# Editing a minibinder against an NlpC/P60 domain

A tryptophan on a surface helix marks the binding site of this NlpC/P60 domain-containing protein from Streptosporangiaceae. The same helix carries an arginine, and nearby strands supply a patch of valines and isoleucines. Every structure and effect described here was computed, and none was measured.

Target sequence: MRGTPYSWGGGGPDGPSFGIGRGAGTRGFDCSGLAEYAWSRAGARIGGDTSAQWNAGIHVPRSQIRPGDLIFFASNPANAATIHHVGIAIDATRMVHAPFTGSTVRVDTWAGTPSREREFIGVVRPK

Starting binder, 64 residues: MDLSHLGLDPRDMREAERIIERFERGEGSPVSRQYRATYVAALVVEDEELAREFQRRLIEEARQ

The two are predicted to dock like this:
């Protein structure tokens, strides 16, 4: 398989890894594991799950997105406890992310995509 | 991770890796950190054009 697969519970500071549960047979990343790897290579410790990562830097307005910023999605955007997904911005509209089991790490356009817009909750710039 | 299929210039890859190693130790500016993280993400997605762009930005920022 070309590309790095999604793996539930996979990934961390040192790269892809075998996940847990449905990810146990797959060496790859989940959404937060990919973010953790990329930022570990950049010299920041952002934590291994979306909750830690939501608190791993400054919150920036959407209009100030820069490459590397973490983009968060929640089932209820009024409630950060419902965050279930994170991506790494490459520009104001696109991100690299590990989307879901059965997929690979890829670039997606989230800005203007109805389901992603509905769930967008905020942006964190790791410190 | 095997990145040989991306077609990146080996000298630029070595320079980018030296920069990244310094910054894994927490050195460097906030903008440079963002380009490093994005470059690493581009390598994981294996998008050659994206990787070249952020490799270039990373190297340029490190020269400042």
């Amino acid at each position: 398989m070309r590309g790095t697969p999604y793996s539930w519970g996979g990934g961390g500071p040192d790269g892809p890894s075998f996940g847990i549960g449905r990810g146990a047979g797959t060496r790859g990343f989940d959404c937060s594991g990919l973010a953790e790897y990329a930022w570990s290579r950049a010299g920041a410790r952002i934590g291994g799950d979306t909750s830690a990562q939501w608190n791993a830097g400054i919150h920036v307005p959407r209009s100030q997105i820069r490459p590397g910023d973490l983009i968060f999605f929640a089932s209820n955007p009024a409630n950060a406890a419902t965050i279930h997904h994170v991506g790494i911005a490459i520009d104001a509209t696109r991100m690299v992310h590990a989307p879901f089991t059965g997929s690979t790490v890829r670039v997606d356009t989230w800005a203007g995509t109805p389901s992603r817009e509905r769930e967008f909750i905020g942006v964190v710039r790791p410190k | 991770m095997d990145l040989s299929h991306l077609g990146l210039d080996p000298r630029d890859m070595r320079e980018a890796e030296r920069i990244i190693e310094r910054f894994e130790r927490g050195e460097g500016s906030p903008v440079s950190r963002q380009y490093r993280a994005t470059y690493v993400a581009a390598l994981v997605v294996e998008d050659e054009e994206l990787a070249r762009e952020f490799q270039r930005r990373l190297i340029e920022e490190a020269r400042q």

The binder's second helix lay across the site, running from target Trp39 to the strand patch. Its first helix met target Arg41, and its third rested on target Pro67 and Ile90. Each mutant was made from the running best and compared with it, and edits were carried forward only where stated.

## T38R

T38R, in the binder's second helix, was predicted to bind far worse. Thr38 had rested against target Pro67 and Ile90 and hydrogen-bonded to the backbone of target Gly68. With arginine, no reliable binding arrangement emerged. A long, charged side chain probably could not reproduce threonine's close fit.

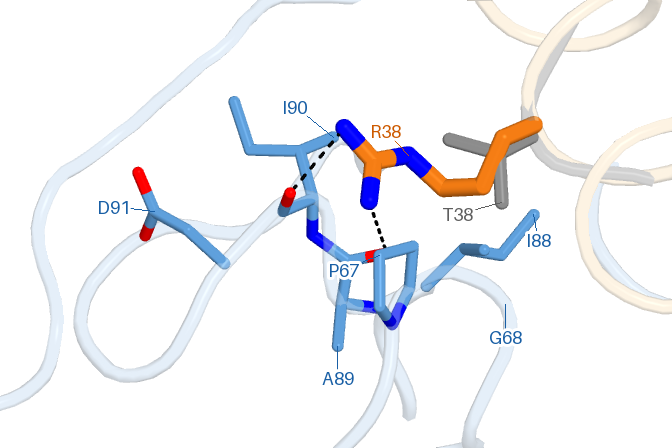
T38R near target Pro67, Gly68 and Ile90, with the old side chain in gray, the new one in orange and target residues in blue. Only one of the repeated predictions is pictured each time, with dashes for its possible hydrogen bonds; a bond that most other predictions lack is treated as absent in the text.

## R33Y and E46T

Together, R33Y and E46T gave a much poorer predicted binder. Arg33, in the binder's second helix, had leaned on target Trp39, while binder Glu46, in a loop, only grazed target Gly3. The mutant could not be placed with confidence, and neither edit could be blamed separately.

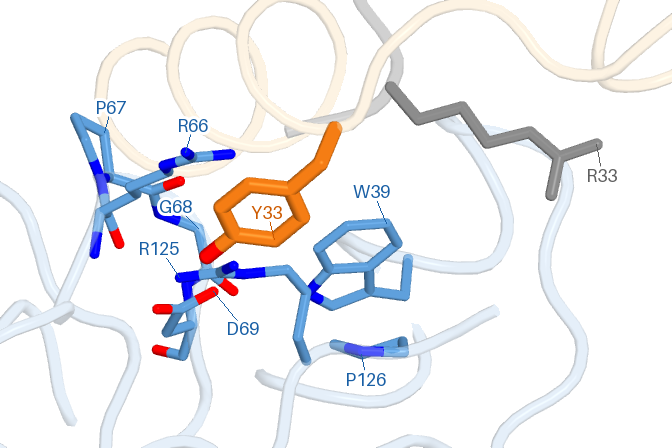
R33Y, overlaid on the earlier design's pose, near target Trp39, Arg66 and Arg125.

## Y35L

Y35L was predicted to be neutral. Tyr35, in the binder's second helix, had only brushed target Pro67, and leucine made no lasting contact. The ring seemed to contribute little in this design.

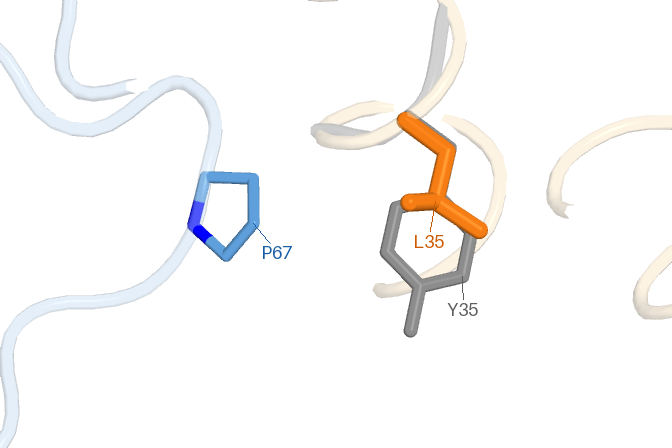
Y35L beside target Pro67.

## A37M

A37M was predicted to be strongly deleterious. The methyl group of binder Ala37 had nestled against target Ala38 and Trp39, where helix met helix. Methionine left the binding arrangement uncertain, plausibly because so close an approach offered little room for a longer side chain.

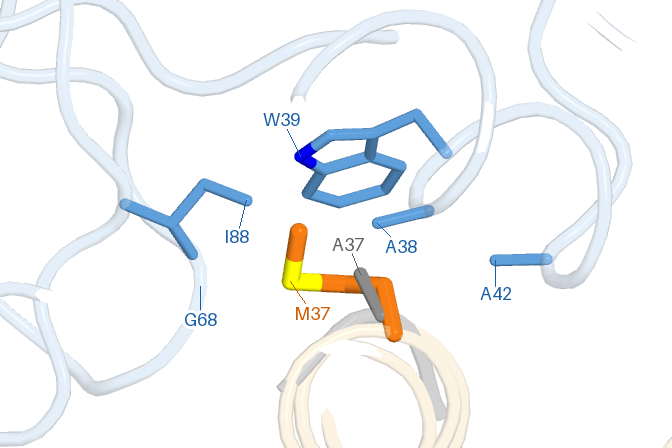
A37M among target Ala38, Trp39 and Ala42.

## T38H

The T38H mutant was predicted to bind much more weakly. It had no dependable placement, whereas threonine had fitted against target Pro67, Gly68 and Ile90. Histidine can also form hydrogen bonds, so threonine's compact shape probably mattered along with its hydroxyl.

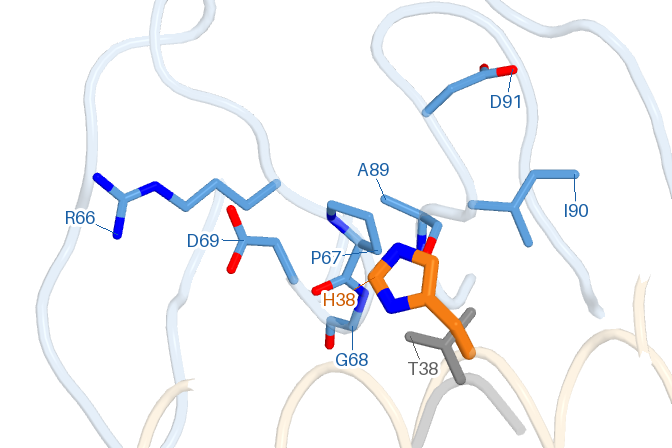
T38H, overlaid on the earlier design's pose, near target Pro67, Gly68 and Ile90.

## H5G and L50E

Predicted binding was far worse with H5G and L50E. Binder His5, in a loop, had scarcely reached target Arg2, while Leu50 in the third helix lay against target Ile90. No trustworthy complex was obtained. Placing a carboxylate against a hydrophobic surface seemed the likelier cause, although the edits were not separated.

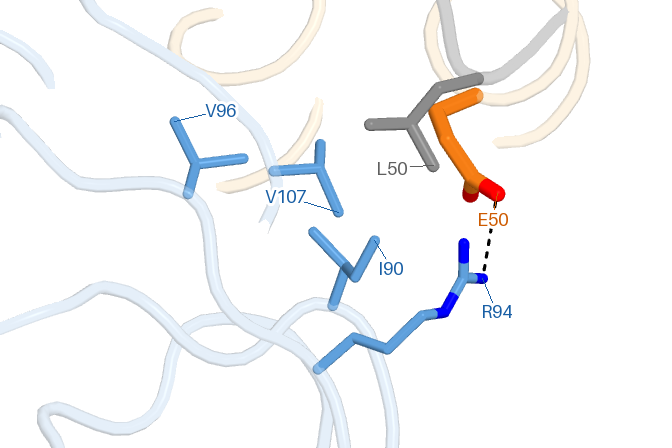
L50E near target Ile90, Arg94, Val96 and Val107.

## E24D and A37G

E24D with A37G was predicted to be deleterious. Glu24, in the binder's first helix, had formed a salt bridge with target Arg41, which the shorter aspartate did not keep. Binder Glu17 and Ile20 lost that arginine too. Binder Gly37 only skimmed target Ala38 and Ala42, giving up alanine's packing, and glycine also tends to destabilize helices. Either edit could have contributed.

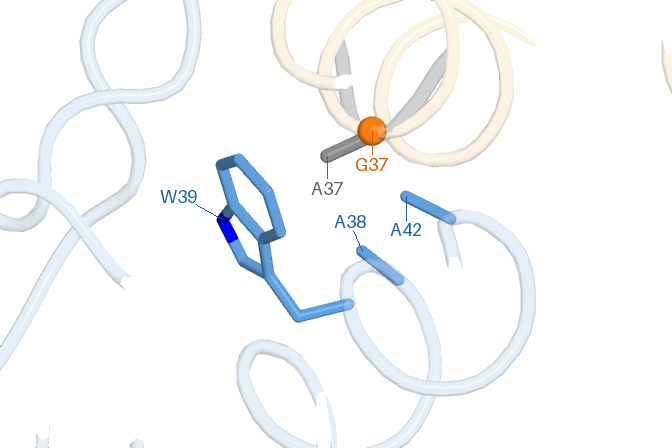
A37G opposite target Ala38, Trp39 and Ala42.

## L50F

L50F made a far poorer predicted binder. Phenylalanine kept leucine's contact with target Ile90 and added target Val107. Elsewhere, binder Tyr35 gained target Pro67, while binder Ile20 and Ala41 lost target Arg41 and Ile88, respectively. The ring may have shifted the binder, but these contacts did not explain so large a drop.

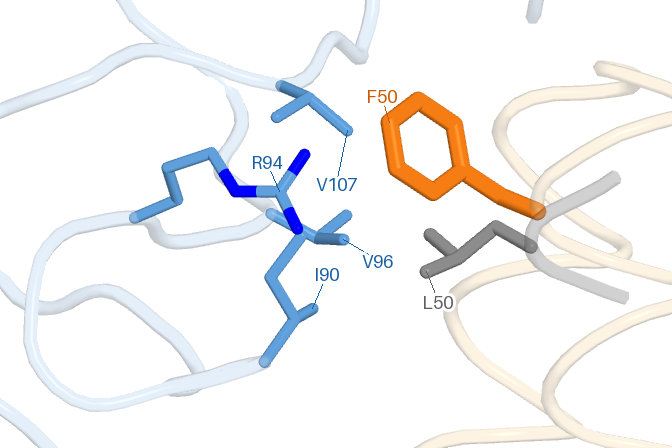
L50F facing target Ile90, Val96 and Val107.

## F23L

F23L was predicted to be beneficial and became the running best. At this position in the binder's first helix, both side chains only lightly touched target Arg41, Ala42 and Gly43. Binder Arg33 gained hydrogen bonds to the backbone of target Ala42 and Gly43, and binder Tyr35 settled on target Pro67, although binder Glu17 and Ile20 released target Arg41. The benefit was perhaps indirect, with the smaller leucine letting the helices seat differently.

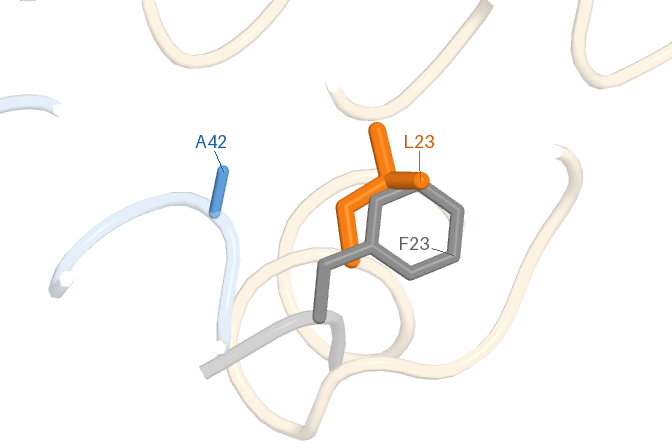
F23L next to target Ala42.

## V45A

V45A left predicted binding about the same and was not kept. At the end of the binder's second helix, valine had touched target Val105, Arg106 and Val107, and alanine retained only Val105. Binder Thr38 also lost target Ile90. In apparent compensation, binder Val44 formed a backbone hydrogen bond with target Thr4, and binder Glu46 bonded to the backbone of target Gly3.

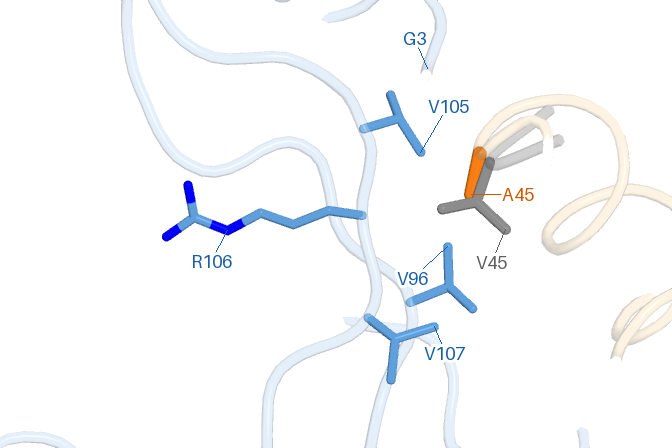
V45A near target Gly3, Val105, Arg106 and Val107.

## P30S and V45A

The mutant combining P30S and V45A was predicted to bind more tightly, and both edits were carried forward. Pro30, early in the binder's second helix, had made no stable contact, whereas serine hydrogen-bonded to target Arg66. Binder Ala45 again kept only target Val105, and the bonds to target Gly3 and Thr4 reappeared, while binder Thr38 and Ala41 lost some packing. Because V45A alone had been neutral, the gain pointed to P30S, by itself or in combination.

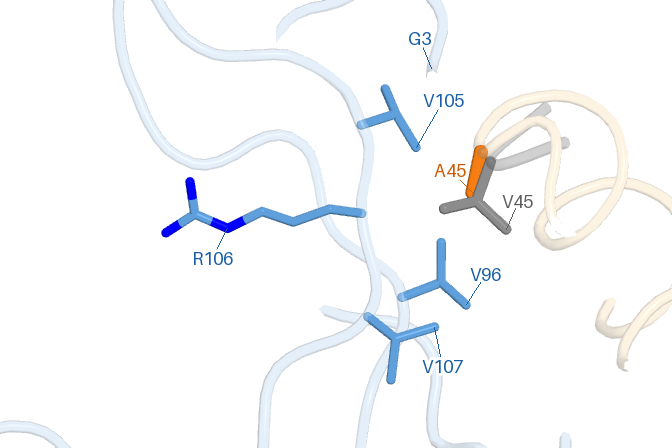
V45A in the double mutant, with target Gly3, Val96, Val105 and Val107.

## R36A

R36A produced a better predicted binder and joined the running best. Arg36, in the binder's second helix, had touched target Ala42 and bonded to the backbone of target Arg41. Alanine kept only the Ala42 contact. Binder Glu17 and Ile20 regained their salt bridge and packing with target Arg41, and binder Leu23 closed onto target Ala42, although hydrogen bonds to target Gly43 and Arg66 disappeared. Removing a bulky positive neighbour may have freed target Arg41 to engage the first helix.

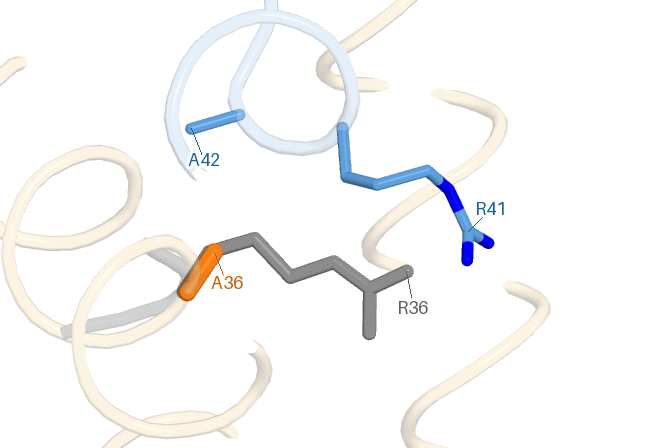
R36A beside target Arg41 and Ala42.

## V40T

The predicted effect of V40T was neutral. Threonine preserved valine's contacts from the binder's second helix to target Tyr37, Ala38 and Arg41. The two side chains have nearly the same branched shape, which apparently mattered more than the added hydroxyl.

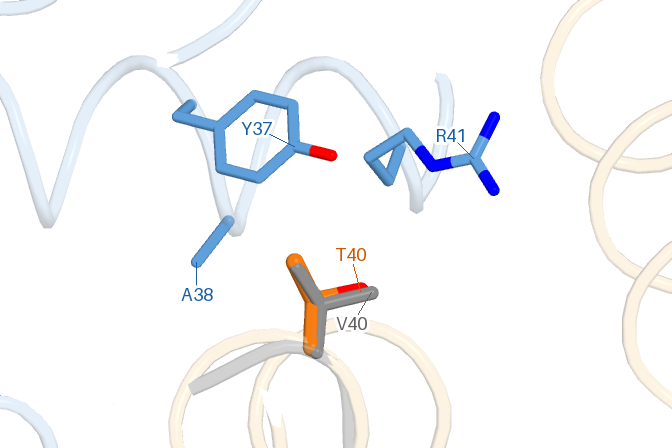
V40T against target Tyr37, Ala38 and Arg41.

## L23Y and Q34R

With L23Y and Q34R, the design was predicted to bind about equally well. Binder Tyr23 touched target Ala42 as leucine had. Binder Arg34 stayed on target Trp39, but lost glutamine's hydrogen bonds to target Pro67 and Asp69 and brought positive charge near target Arg66 and Arg125. New bonds from binder Arg33 to the backbone of target Gly43 and Lys127 may have offset those costs.

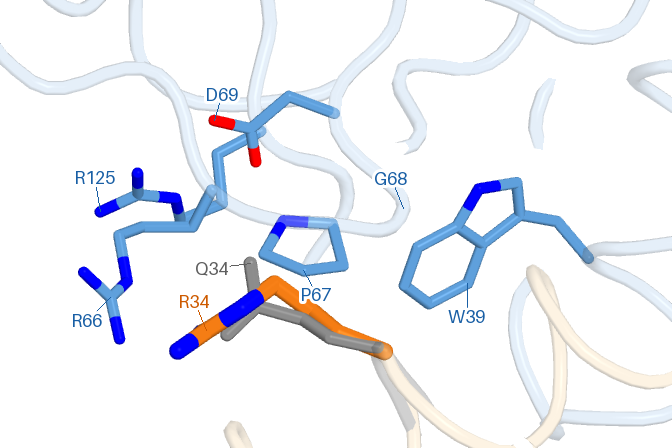
Q34R among target Trp39, Arg66, Asp69 and Arg125.

## A37I and T38R

The pair A37I and T38R was predicted to bind more weakly. Binder Ile37 added target Ala42 and Gly68 to alanine's contacts. Binder Arg38 lay on target Pro67 and Ile90 without threonine's bond to Gly68, and binder Gln34 lost its bonds to target Pro67 and Asp69. The larger side chains could be accommodated here, but seemingly at the expense of hydrogen bonding to this loop. Their separate shares remained unknown.

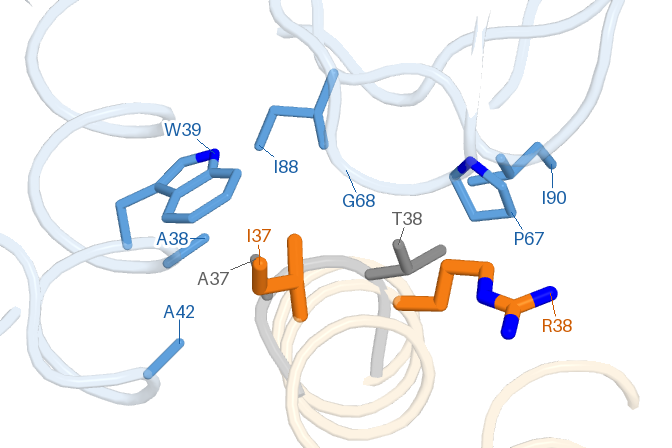
A37I and T38R near target Trp39, Ala42, Pro67, Gly68 and Ile90.

## A45T

A45T was neither a better nor a poorer predicted binder. Threonine kept alanine's contact with target Val105, reached target Val96 and Arg106, and made a backbone hydrogen bond with target Gly3. Meanwhile, binder Leu50 lost target Ile90, so the added contacts came with a trade.

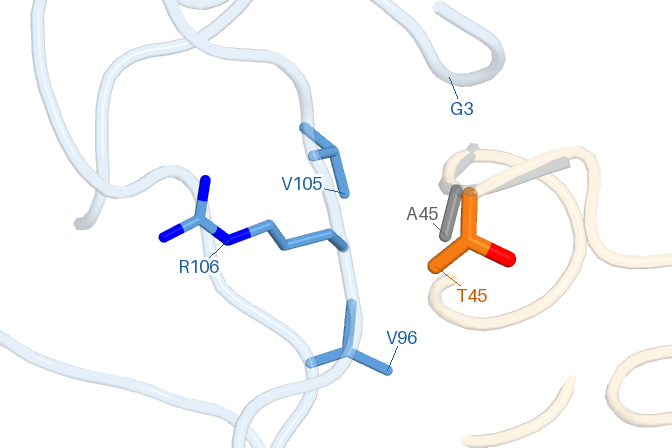
A45T with target Gly3, Val96, Val105 and Arg106.

## R33I

R33I was predicted to be neutral. Isoleucine still rested on target Trp39 but gave up arginine's packing and hydrogen bond at target Ala42. Nonpolar contact with the tryptophan appeared sufficient here, without a positive charge.

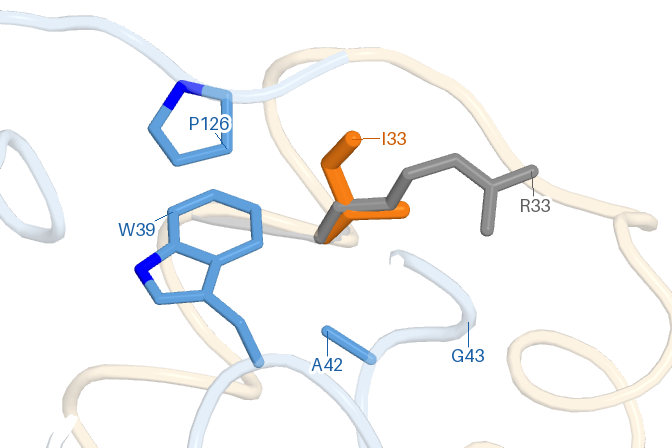
R33I near target Trp39, Ala42 and Gly43.

## E24Q

Predicted binding was essentially unchanged by E24Q. Glutamine lost the salt bridge with target Arg41 but still lay against that residue, and it hydrogen-bonded to the backbone of target Ser40. An uncharged polar side chain of the same length seemed an adequate substitute.

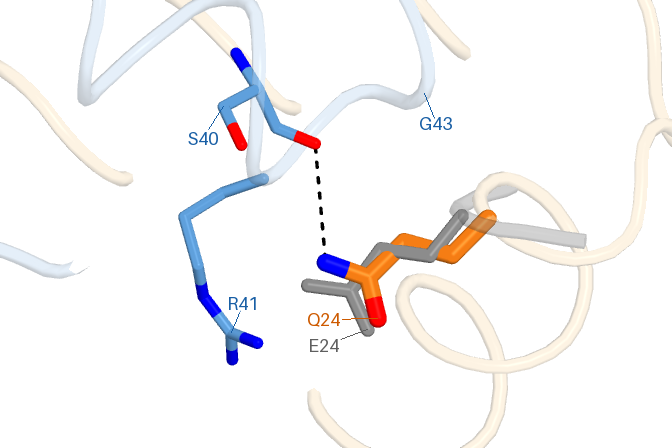
E24Q beside target Ser40, Arg41 and Gly43.

## The overall best design

The best design carried F23L, P30S, R36A and V45A. It was predicted to bind far better than the starting design, with a confidently modelled interface.

Final sequence: MDLSHLGLDPRDMREAERIIERLERGEGSSVSRQYAATYVAALVAEDEELAREFQRRLIEEARQ

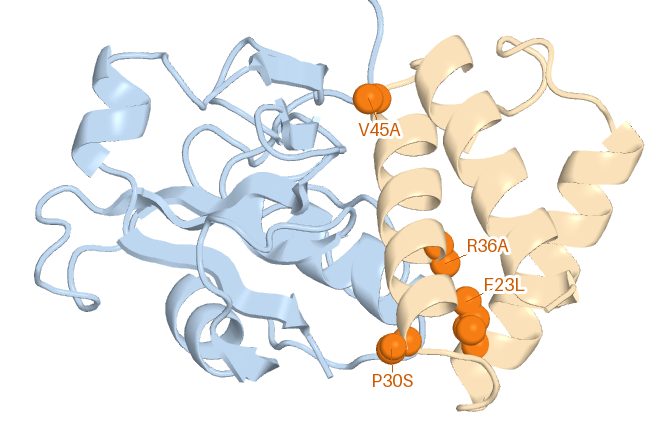
The final complex, with the target in pale blue, the binder in pale orange and side chains that differ from the start as orange spheres.

## What this target wants from a binder

The predictions favored a closely seated central helix with compact side chains facing the target. Alanine suited binder position 37, against target Ala38 and Trp39, and threonine suited position 38, bonding to the backbone of target Gly68. Further along, binder position 40 accepted valine or threonine, and position 45 accepted alanine, valine or threonine. Binder Ala41 and Val44 covered hydrophobic surface, including target Val96, Phe29 and Val105, but were never varied.

Around that core, the predictions favored leucine at binder position 50, on target Ile90, and binder Glu17, Ile20 and a glutamate or glutamine at 24 gathered around target Arg41. They preferred alanine to arginine at binder position 36, leucine to phenylalanine at 23, and serine at 30 alongside Ala45. Size alone probably did not explain position 23, since tyrosine was tolerated there together with Q34R. Either arginine or isoleucine served at binder position 33, over target Trp39.

The predictions disfavored bulky side chains at binder positions 37 and 38 and phenylalanine at 50. Binder Asp24, Tyr33, Gly37 and Glu50 appeared only in poorer double mutants, so the case against each was less certain. Added contacts alone did not reliably improve predicted binding, and the favored designs kept the central helix's compact face intact.